How does a binder grip a helical surface where small nonpolar side chains lie among arginines, a glutamate and a histidine? It has to cover the greasy patches without burying charges or hydrogen-bonding groups that have no partner. That is the problem this bacterial DUF5615 domain-containing protein sets for a nanobody.

The target sequence: MQFIVDESSGRAVVHYLRTAGHEVLAVAEAMPEANDRDILARAMSEGRILITNDKDFGELVFRSGQGHHGVVLLRLHAESPANRVRVLMGVLQRYADRLAGHFTVATEGGVRIRPTR

The starting nanobody: EVQLAESGGGLVEPGGSLRLSCAASGRLSDMDMVGWGRQAPGKQRELVATIIDGDDKLYVDSVKGRFTISRDNAKNTVYLQMNSLKPEDTAVYYCNANQDRPGKPGKTSWGQGTQVTVSS

Co-folded model of the target and the binder:
Amino acid sequence: MQFIVDESSGRAVVHYLRTAGHEVLAVAEAMPEANDRDILARAMSEGRILITNDKDFGELVFRSGQGHHGVVLLRLHAESPANRVRVLMGVLQRYADRLAGHFTVATEGGVRIRPTR
Amino acid sequence: EVQLAESGGGLVEPGGSLRLSCAASGRLSDMDMVGWGRQAPGKQRELVATIIDGDDKLYVDSVKGRFTISRDNAKNTVYLQMNSLKPEDTAVYYCNANQDRPGKPGKTSWGQGTQVTVSS
Repeated sequence: MQFIVDESSGRAVVHYLRTAGHEVLAVAEAMPEANDRDILARAMSEGRILITNDKDFGELVFRSGQGHHGVVLLRLHAESPANRVRVLMGVLQRYADRLAGHFTVATEGGVRIRPTR
Repeated sequence: EVQLAESGGGLVEPGGSLRLSCAASGRLSDMDMVGWGRQAPGKQRELVATIIDGDDKLYVDSVKGRFTISRDNAKNTVYLQMNSLKPEDTAVYYCNANQDRPGKPGKTSWGQGTQVTVSS
């Protein structure tokens, strides 16, 4: 799968996805001064699923109604790199084929997947 | 950039055990993540086990309870103890490490891999 990972998600998420054999564009590496609109535009143009831990960015995408190739918002109570990877790994193990074109919210307690309109 | 060298792979019967070792040229205590991935023929590479921030251990569900990751900072080595091996564990196992360095965002280093074959 192809992902774009914003800076809020951290290096551990990028490393996990690459270890799992996914192609990852890390914003911190490739787009260090990009704003949220630039990141979303890059995800759309390249068909990448966006991974973000930024609630404000995730809400902007959801409320804007703009098309996207999929968004995974990590809304965690425990903000550790290990916990981000643990939750994302659970999402990919259970729901990988449902992420494209959907807005997904993942917490320690569950995953909610909504289709893009 | 750290250089990584795996050893300890081999042929083993189902139910057997192997211990993989990964020697590093750089200091493993400086790594944000160290761990093991694997790739079976015709399949995507997958994470097996990782140590995050020096202390937190994560395992893929298929190996949880059977595999144990550990590290010895004095020997600059990370280990993967593999017990109760199954034919589906057959793969090339790769050591990996990630470090954020000045002027260069986090970069993953990979070893050359060591073959593990589980066959009756």

Every structure and binding outcome here is computed, not measured. Numbering runs sequentially along each chain rather than by an antibody scheme. Swaps are always in the nanobody, and each mutant is built on and compared with the reference, the best design so far.

What does Leu58Ile + Pro105Asp do to complex formation? It is predicted to leave it about unchanged, so the starting design remains the reference. In CDR2, Ile58 keeps leucine's contacts with target Val85 and Met89 and trades Arg86 for Ala82. In CDR3, Asp105 gives up proline's packing against target Glu29, apparently at little cost.

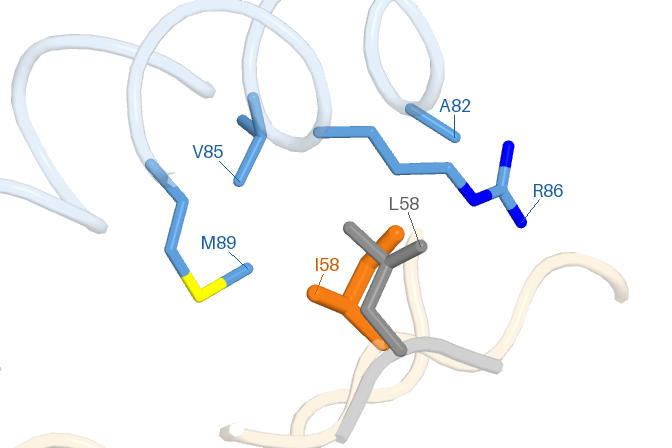
Leu58Ile beside target Ala82, Val85, Arg86 and Met89, with the old side chain gray, the new one orange and the target's residues blue. Each close-up shows one of several predicted models, with close polar atoms joined by dashes; the text counts only contacts that most of the models share.

Does Ile52Asn + Pro105Trp hold onto the target as well as before? No, it is predicted to hold on far less well. Ile52 in CDR2 covers target Pro81, Ala82 and Val85, but the mutant cannot be placed reliably. An amide may suit that nonpolar patch poorly, though bulky tryptophan near target Glu29 could also be responsible.

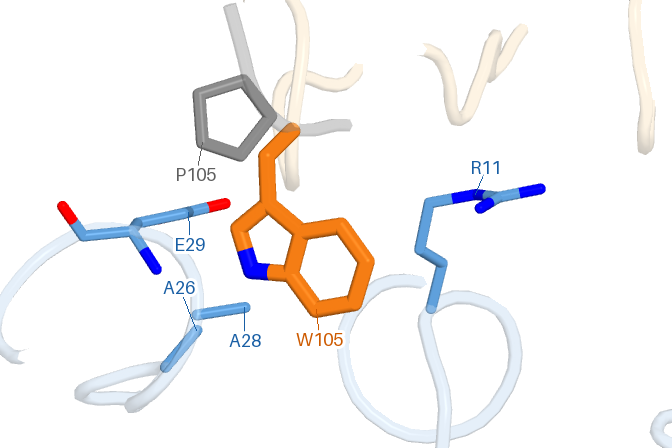
Pro105Trp overlaid on the reference pose, near target Arg11, Ala26, Ala28 and Glu29.

Is Pro105Ala + Thr108Ser predicted to bind more strongly? No, it appears comparable. Ala105 only grazes target Glu29, and Ser108 in CDR3 loses threonine's hydrogen bond and packing with target His15. A new hydrogen bond from nanobody Asn96 to target Thr19 may compensate.

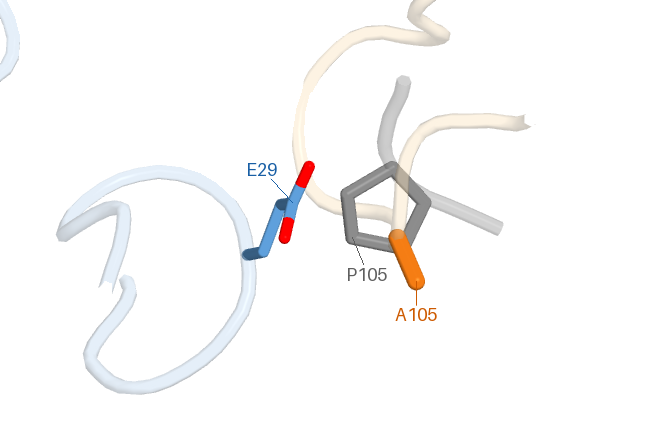
Pro105Ala near target Glu29, with the old binder overlaid on the new pose.

How should Ile52Asp + Leu58Ile compare with the reference? Binding is likely much impaired, and the model finds no dependable pose. Ile58 was tolerated earlier, so suspicion falls on Asp52, whose charge would be costly to bury against target Pro81, Ala82 and Val85.

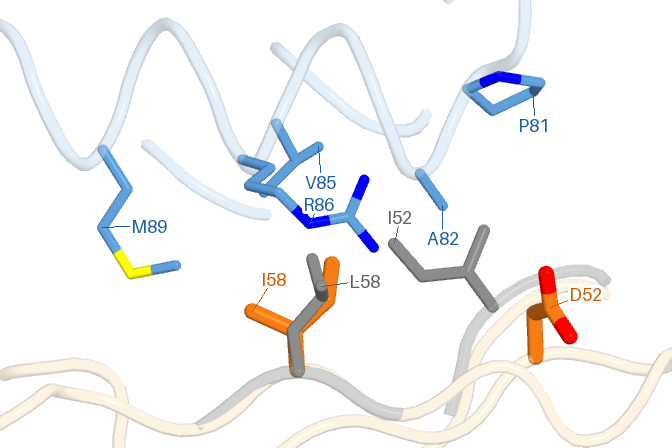
Ile52Asp and Leu58Ile overlaid on the reference pose, beside target Pro81, Ala82, Val85, Arg86 and Met89.

Tighter or looser binding after Met33Ser + Asp56Leu? Much looser, by prediction. In the reference, Met33 of CDR1 rests on target Ala12 and His15, and Asp56 of CDR2 on target Ala82. Serine offers less packing surface and leucine removes a polar group, but with the mutant's placement uncertain, neither can be singled out.

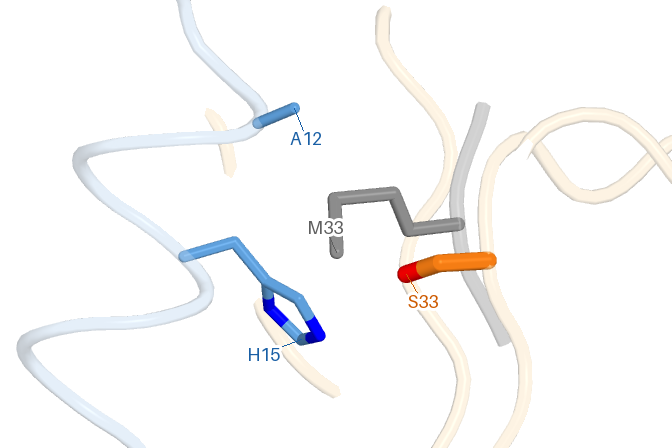
Met33Ser beside target Ala12 and His15.

How does Pro105Ile + Gly106Lys affect complex formation? It is predicted to be disfavoured, and no convincing arrangement emerges. Pro105 lies against target Glu29, while Gly106 just brushes target Arg11, Arg18 and Glu29. Lysine might be repelled by those arginines, or replacing both proline and glycine might reshape CDR3.

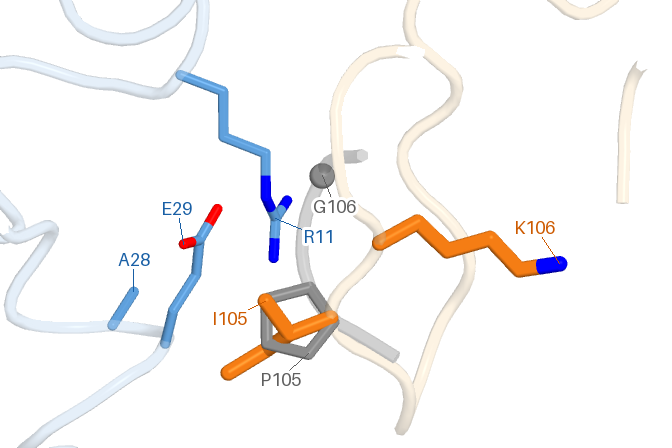
Pro105Ile and Gly106Lys near target Arg11, Ala28 and Glu29.

Does Ile52Arg + Leu58Met keep its hold on the target? No, the modelled hold is far weaker, with no trustworthy pose. Both swaps alter side chains that meet target Val85. Methionine is still nonpolar, so the likelier cause is long, charged Arg52, in line with the other polar swaps there.

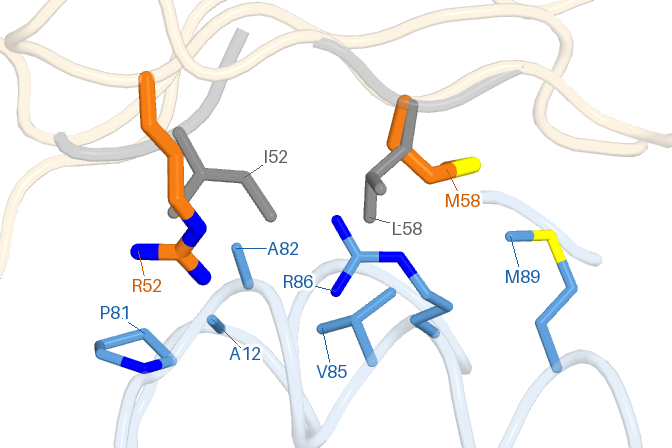
Ile52Arg and Leu58Met overlaid on the reference pose, near target Ala12, Pro81, Ala82, Val85, Arg86 and Met89.

Is Asp56Leu + Thr108Leu expected to bind more strongly? No, it appears to bind far more weakly. The reference's Asp56 touches target Ala82 and its Thr108 hydrogen-bonds to target His15, but the mutant's contacts are too uncertain to read. Both mutants carrying Leu56 fare badly, hinting that this position prefers polarity, although neither tests it alone.

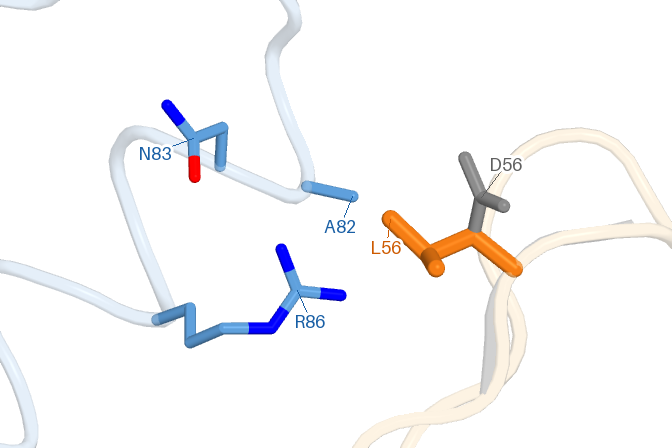
Asp56Leu overlaid on the reference pose, near target Ala82, Asn83 and Arg86.

Where does Leu58Ile + Ala97Leu stand against the reference? Its binding is likely comparable. Ile58 covers target Val85, Arg86 and Met89, as leucine does, and also reaches Ala82. Leu97 in CDR3 skims target His15 just as alanine does, so its extra bulk seems to go unused.

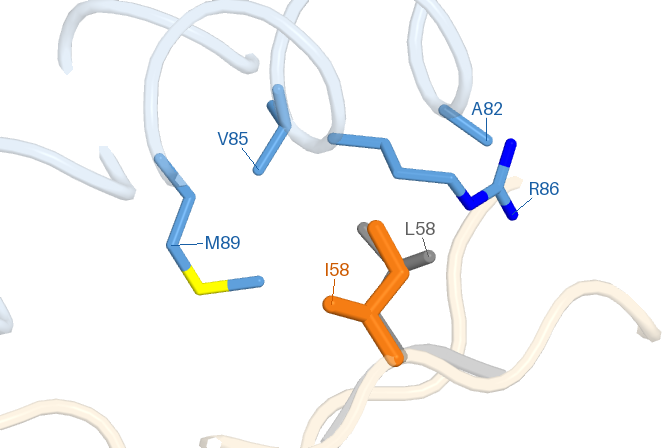
Leu58Ile beside target Ala82, Val85, Arg86 and Met89.

Tighter or looser after Met33Thr + Asp100Tyr? Neither, really, in the prediction. Thr33 keeps target His15 but loses Ala12. Tyr100 in CDR3 gives up aspartate's salt bridge to target Arg11 and instead lies against Arg11, Ala28 and Glu29, while nanobody Gly106 gains a backbone hydrogen bond to that glutamate. The gains and losses may cancel.

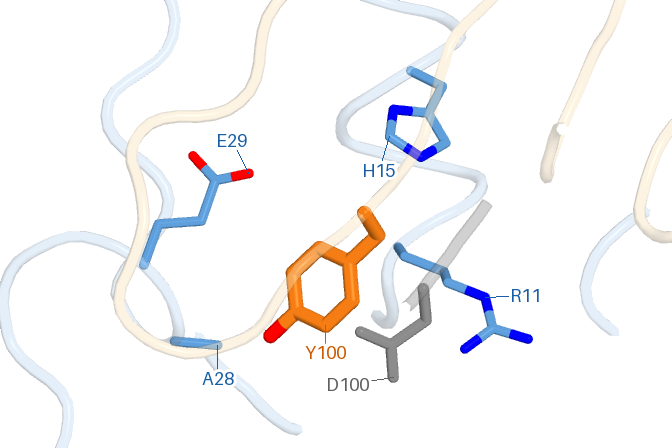
Asp100Tyr among target Arg11, His15, Ala28 and Glu29.

What does Gly106Ile + Thr108Ile mean for complex formation? It is predicted to be favoured, and this mutant becomes the reference. Where glycine made only glancing contact, Ile106 packs against target Arg11 and Val14, and its backbone hydrogen-bonds to target Glu29. Ile108 loses the hydrogen bond to target His15 but spreads across His15, Arg18 and Thr19.

The added nonpolar surface plausibly explains the gain, since even arginine has a hydrocarbon stalk to lean on, though the credit cannot be divided between the swaps. Elsewhere, nanobody Asp61 reaches target Gln93, while nanobody Leu47 leaves target Thr19.

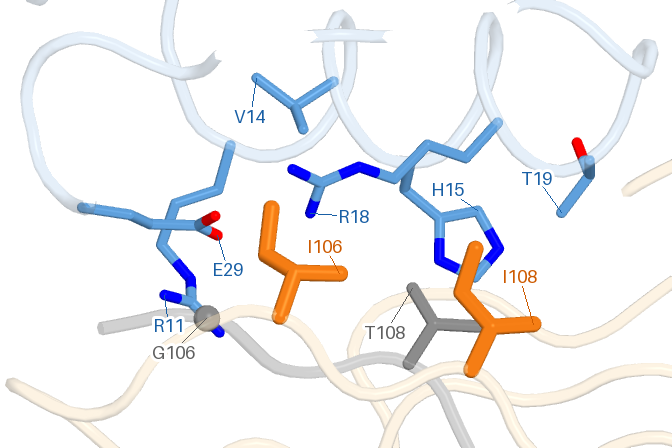
Gly106Ile and Thr108Ile beside target Arg11, Val14, His15, Arg18, Thr19 and Glu29.

Does Asp32Phe + Asp56Asn hold on as well as before? Yes, and the prediction is better still, so both swaps are carried forward. Phe32 in CDR1 trades a salt bridge with target Arg11 for packing against target Ala12, His15 and Pro81, and nanobody Met33 shifts from Ala12 toward target Tyr16 and Thr19. Asn56 stays polar and stays on target Ala82. The ring may be worth more than the ion pair, but removing the charge at 56 could contribute too.

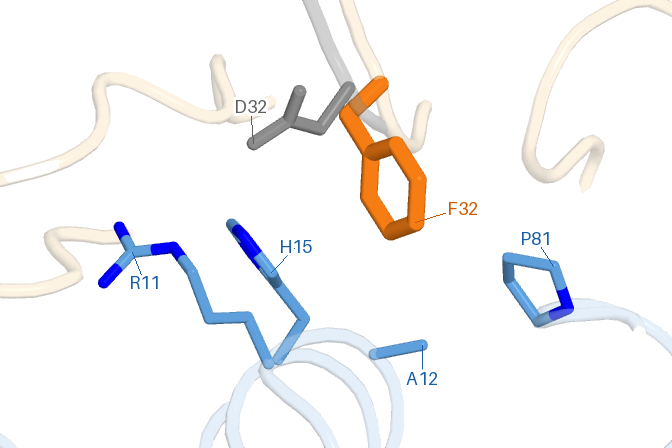
Asp32Phe among target Arg11, Ala12, His15 and Pro81.

Is Ile52Val + Asn98Gly predicted to bind more strongly? Yes, it appears to, and it takes over as the reference. Val52 remains nonpolar, touching target Pro81 and Ala82 where isoleucine touched Ala82 and Val85. Gly98 in CDR3 forfeits hydrogen bonds to target His15 and Thr19, and nanobody Phe32 moves from target Pro81 to Arg11. Smaller residues may let their neighbours settle, but the contacts do not clearly explain the gain.

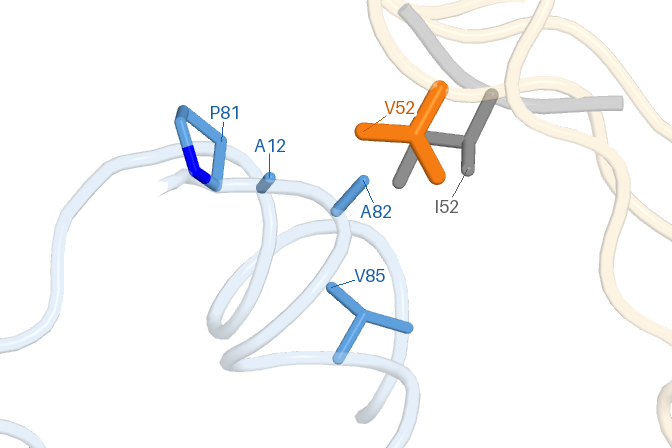
Ile52Val beside target Ala12, Pro81, Ala82 and Val85.

How is Leu58Phe + Ile106Lys expected to fare against the reference? Binding is likely severely impaired, and the pose becomes unreliable. Phenylalanine may be too large for leucine's place on target Val85, Arg86 and Met89. Lysine puts a charge where isoleucine covers target Val14 and His15, and it also featured in an earlier weakened mutant. Either swap could be to blame.

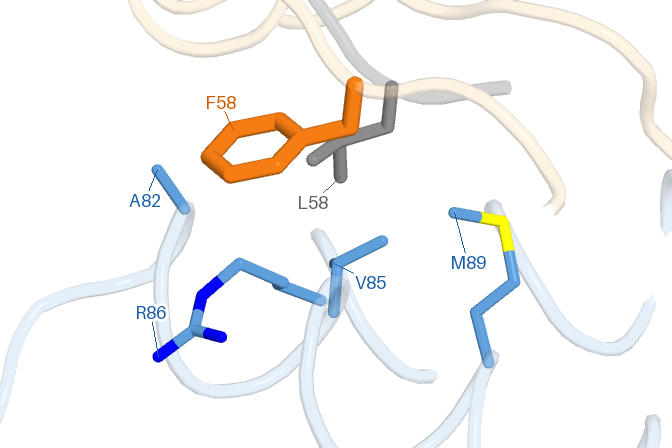
Leu58Phe beside target Ala82, Val85, Arg86 and Met89.

Tighter or looser after Phe32Gln + Ile108Leu? Far looser, according to the model. Gln32 touches target Ala12, whereas the ring covered target Arg11 and His15. Leu108 keeps target His15 and Arg18 and adds Thr19, while nanobody Ile106 slips off His15. Losing the ring is the obvious suspect, but Leu108 has now appeared in two much weaker mutants, so its shape may matter as well.

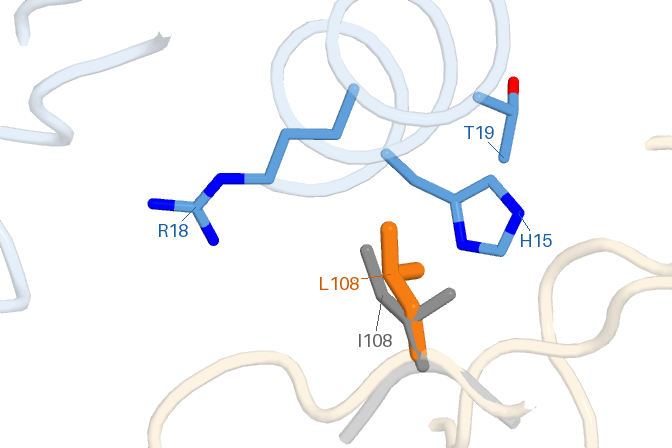
Ile108Leu beside target His15, Arg18 and Thr19.

What does Asn96Thr + Ile108Phe do to complex formation? It is predicted to be disfavoured, so the reference stands. Thr96 in CDR3 keeps target Thr19 and adds a hydrogen bond to target His15, and Phe108 meets His15 and Arg18 as isoleucine does. However, nanobody Ile106 loses its packing on His15 and its backbone hydrogen bond to target Glu29, suggesting that the swaps displace the loop.

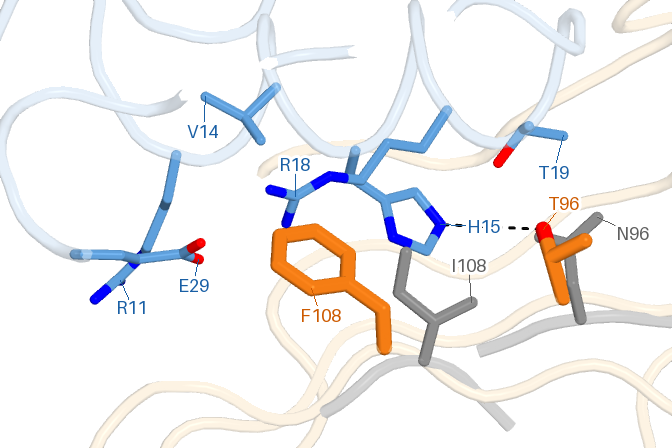
Asn96Thr and Ile108Phe near target Arg11, Val14, His15, Arg18, Thr19 and Glu29.

Which design comes out best overall? It is the one carrying Asp32Phe + Ile52Val + Asp56Asn + Asn98Gly + Gly106Ile + Thr108Ile, which has a confidently modelled interface and is predicted to bind far better than the start.

Its sequence: EVQLAESGGGLVEPGGSLRLSCAASGRLSDMFMVGWGRQAPGKQRELVATIVDGDNKLYVDSVKGRFTISRDNAKNTVYLQMNSLKPEDTAVYYCNAGQDRPGKPIKISWGQGTQVTVSS

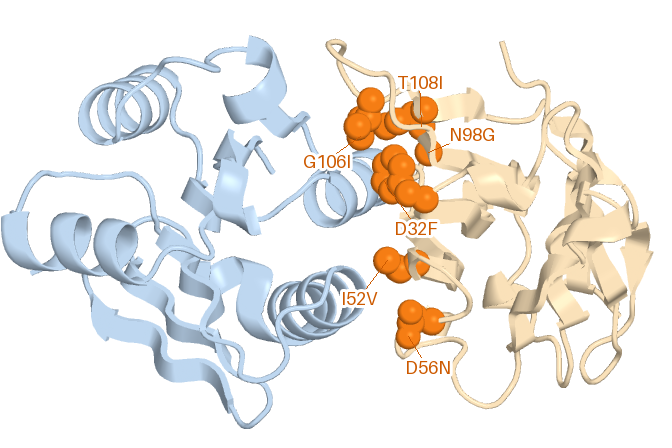
The whole final complex, with the target pale blue, the binder pale orange and the side chains that differ from the start as orange spheres.

So what does this target want from a binder? The predictions favour nonpolar cover around target His15, supplied by nanobody Phe32, Met33, Ile106 and Ile108, with Ile106 also hydrogen-bonding through its backbone to target Glu29. On the target's patch from Pro81 to Met89, they favour valine or isoleucine at nanobody position 52, leucine or isoleucine at 58, and a small polar residue at 56. Framework Leu47 and Trp110 cover target Tyr16, Ala20 and Thr19 between them, while nanobody Asp61 and Asp100 pair with target Arg94 and Arg11. Position 105 tolerates small replacements, and 98 can be glycine.

The predictions argue most consistently against polar or charged residues at 52, leucine at 56 or 108, and lysine at 106, and more tentatively against glutamine at 32 and phenylalanine at 58 or 108. Because every swap came with a partner, these preferences remain inferences.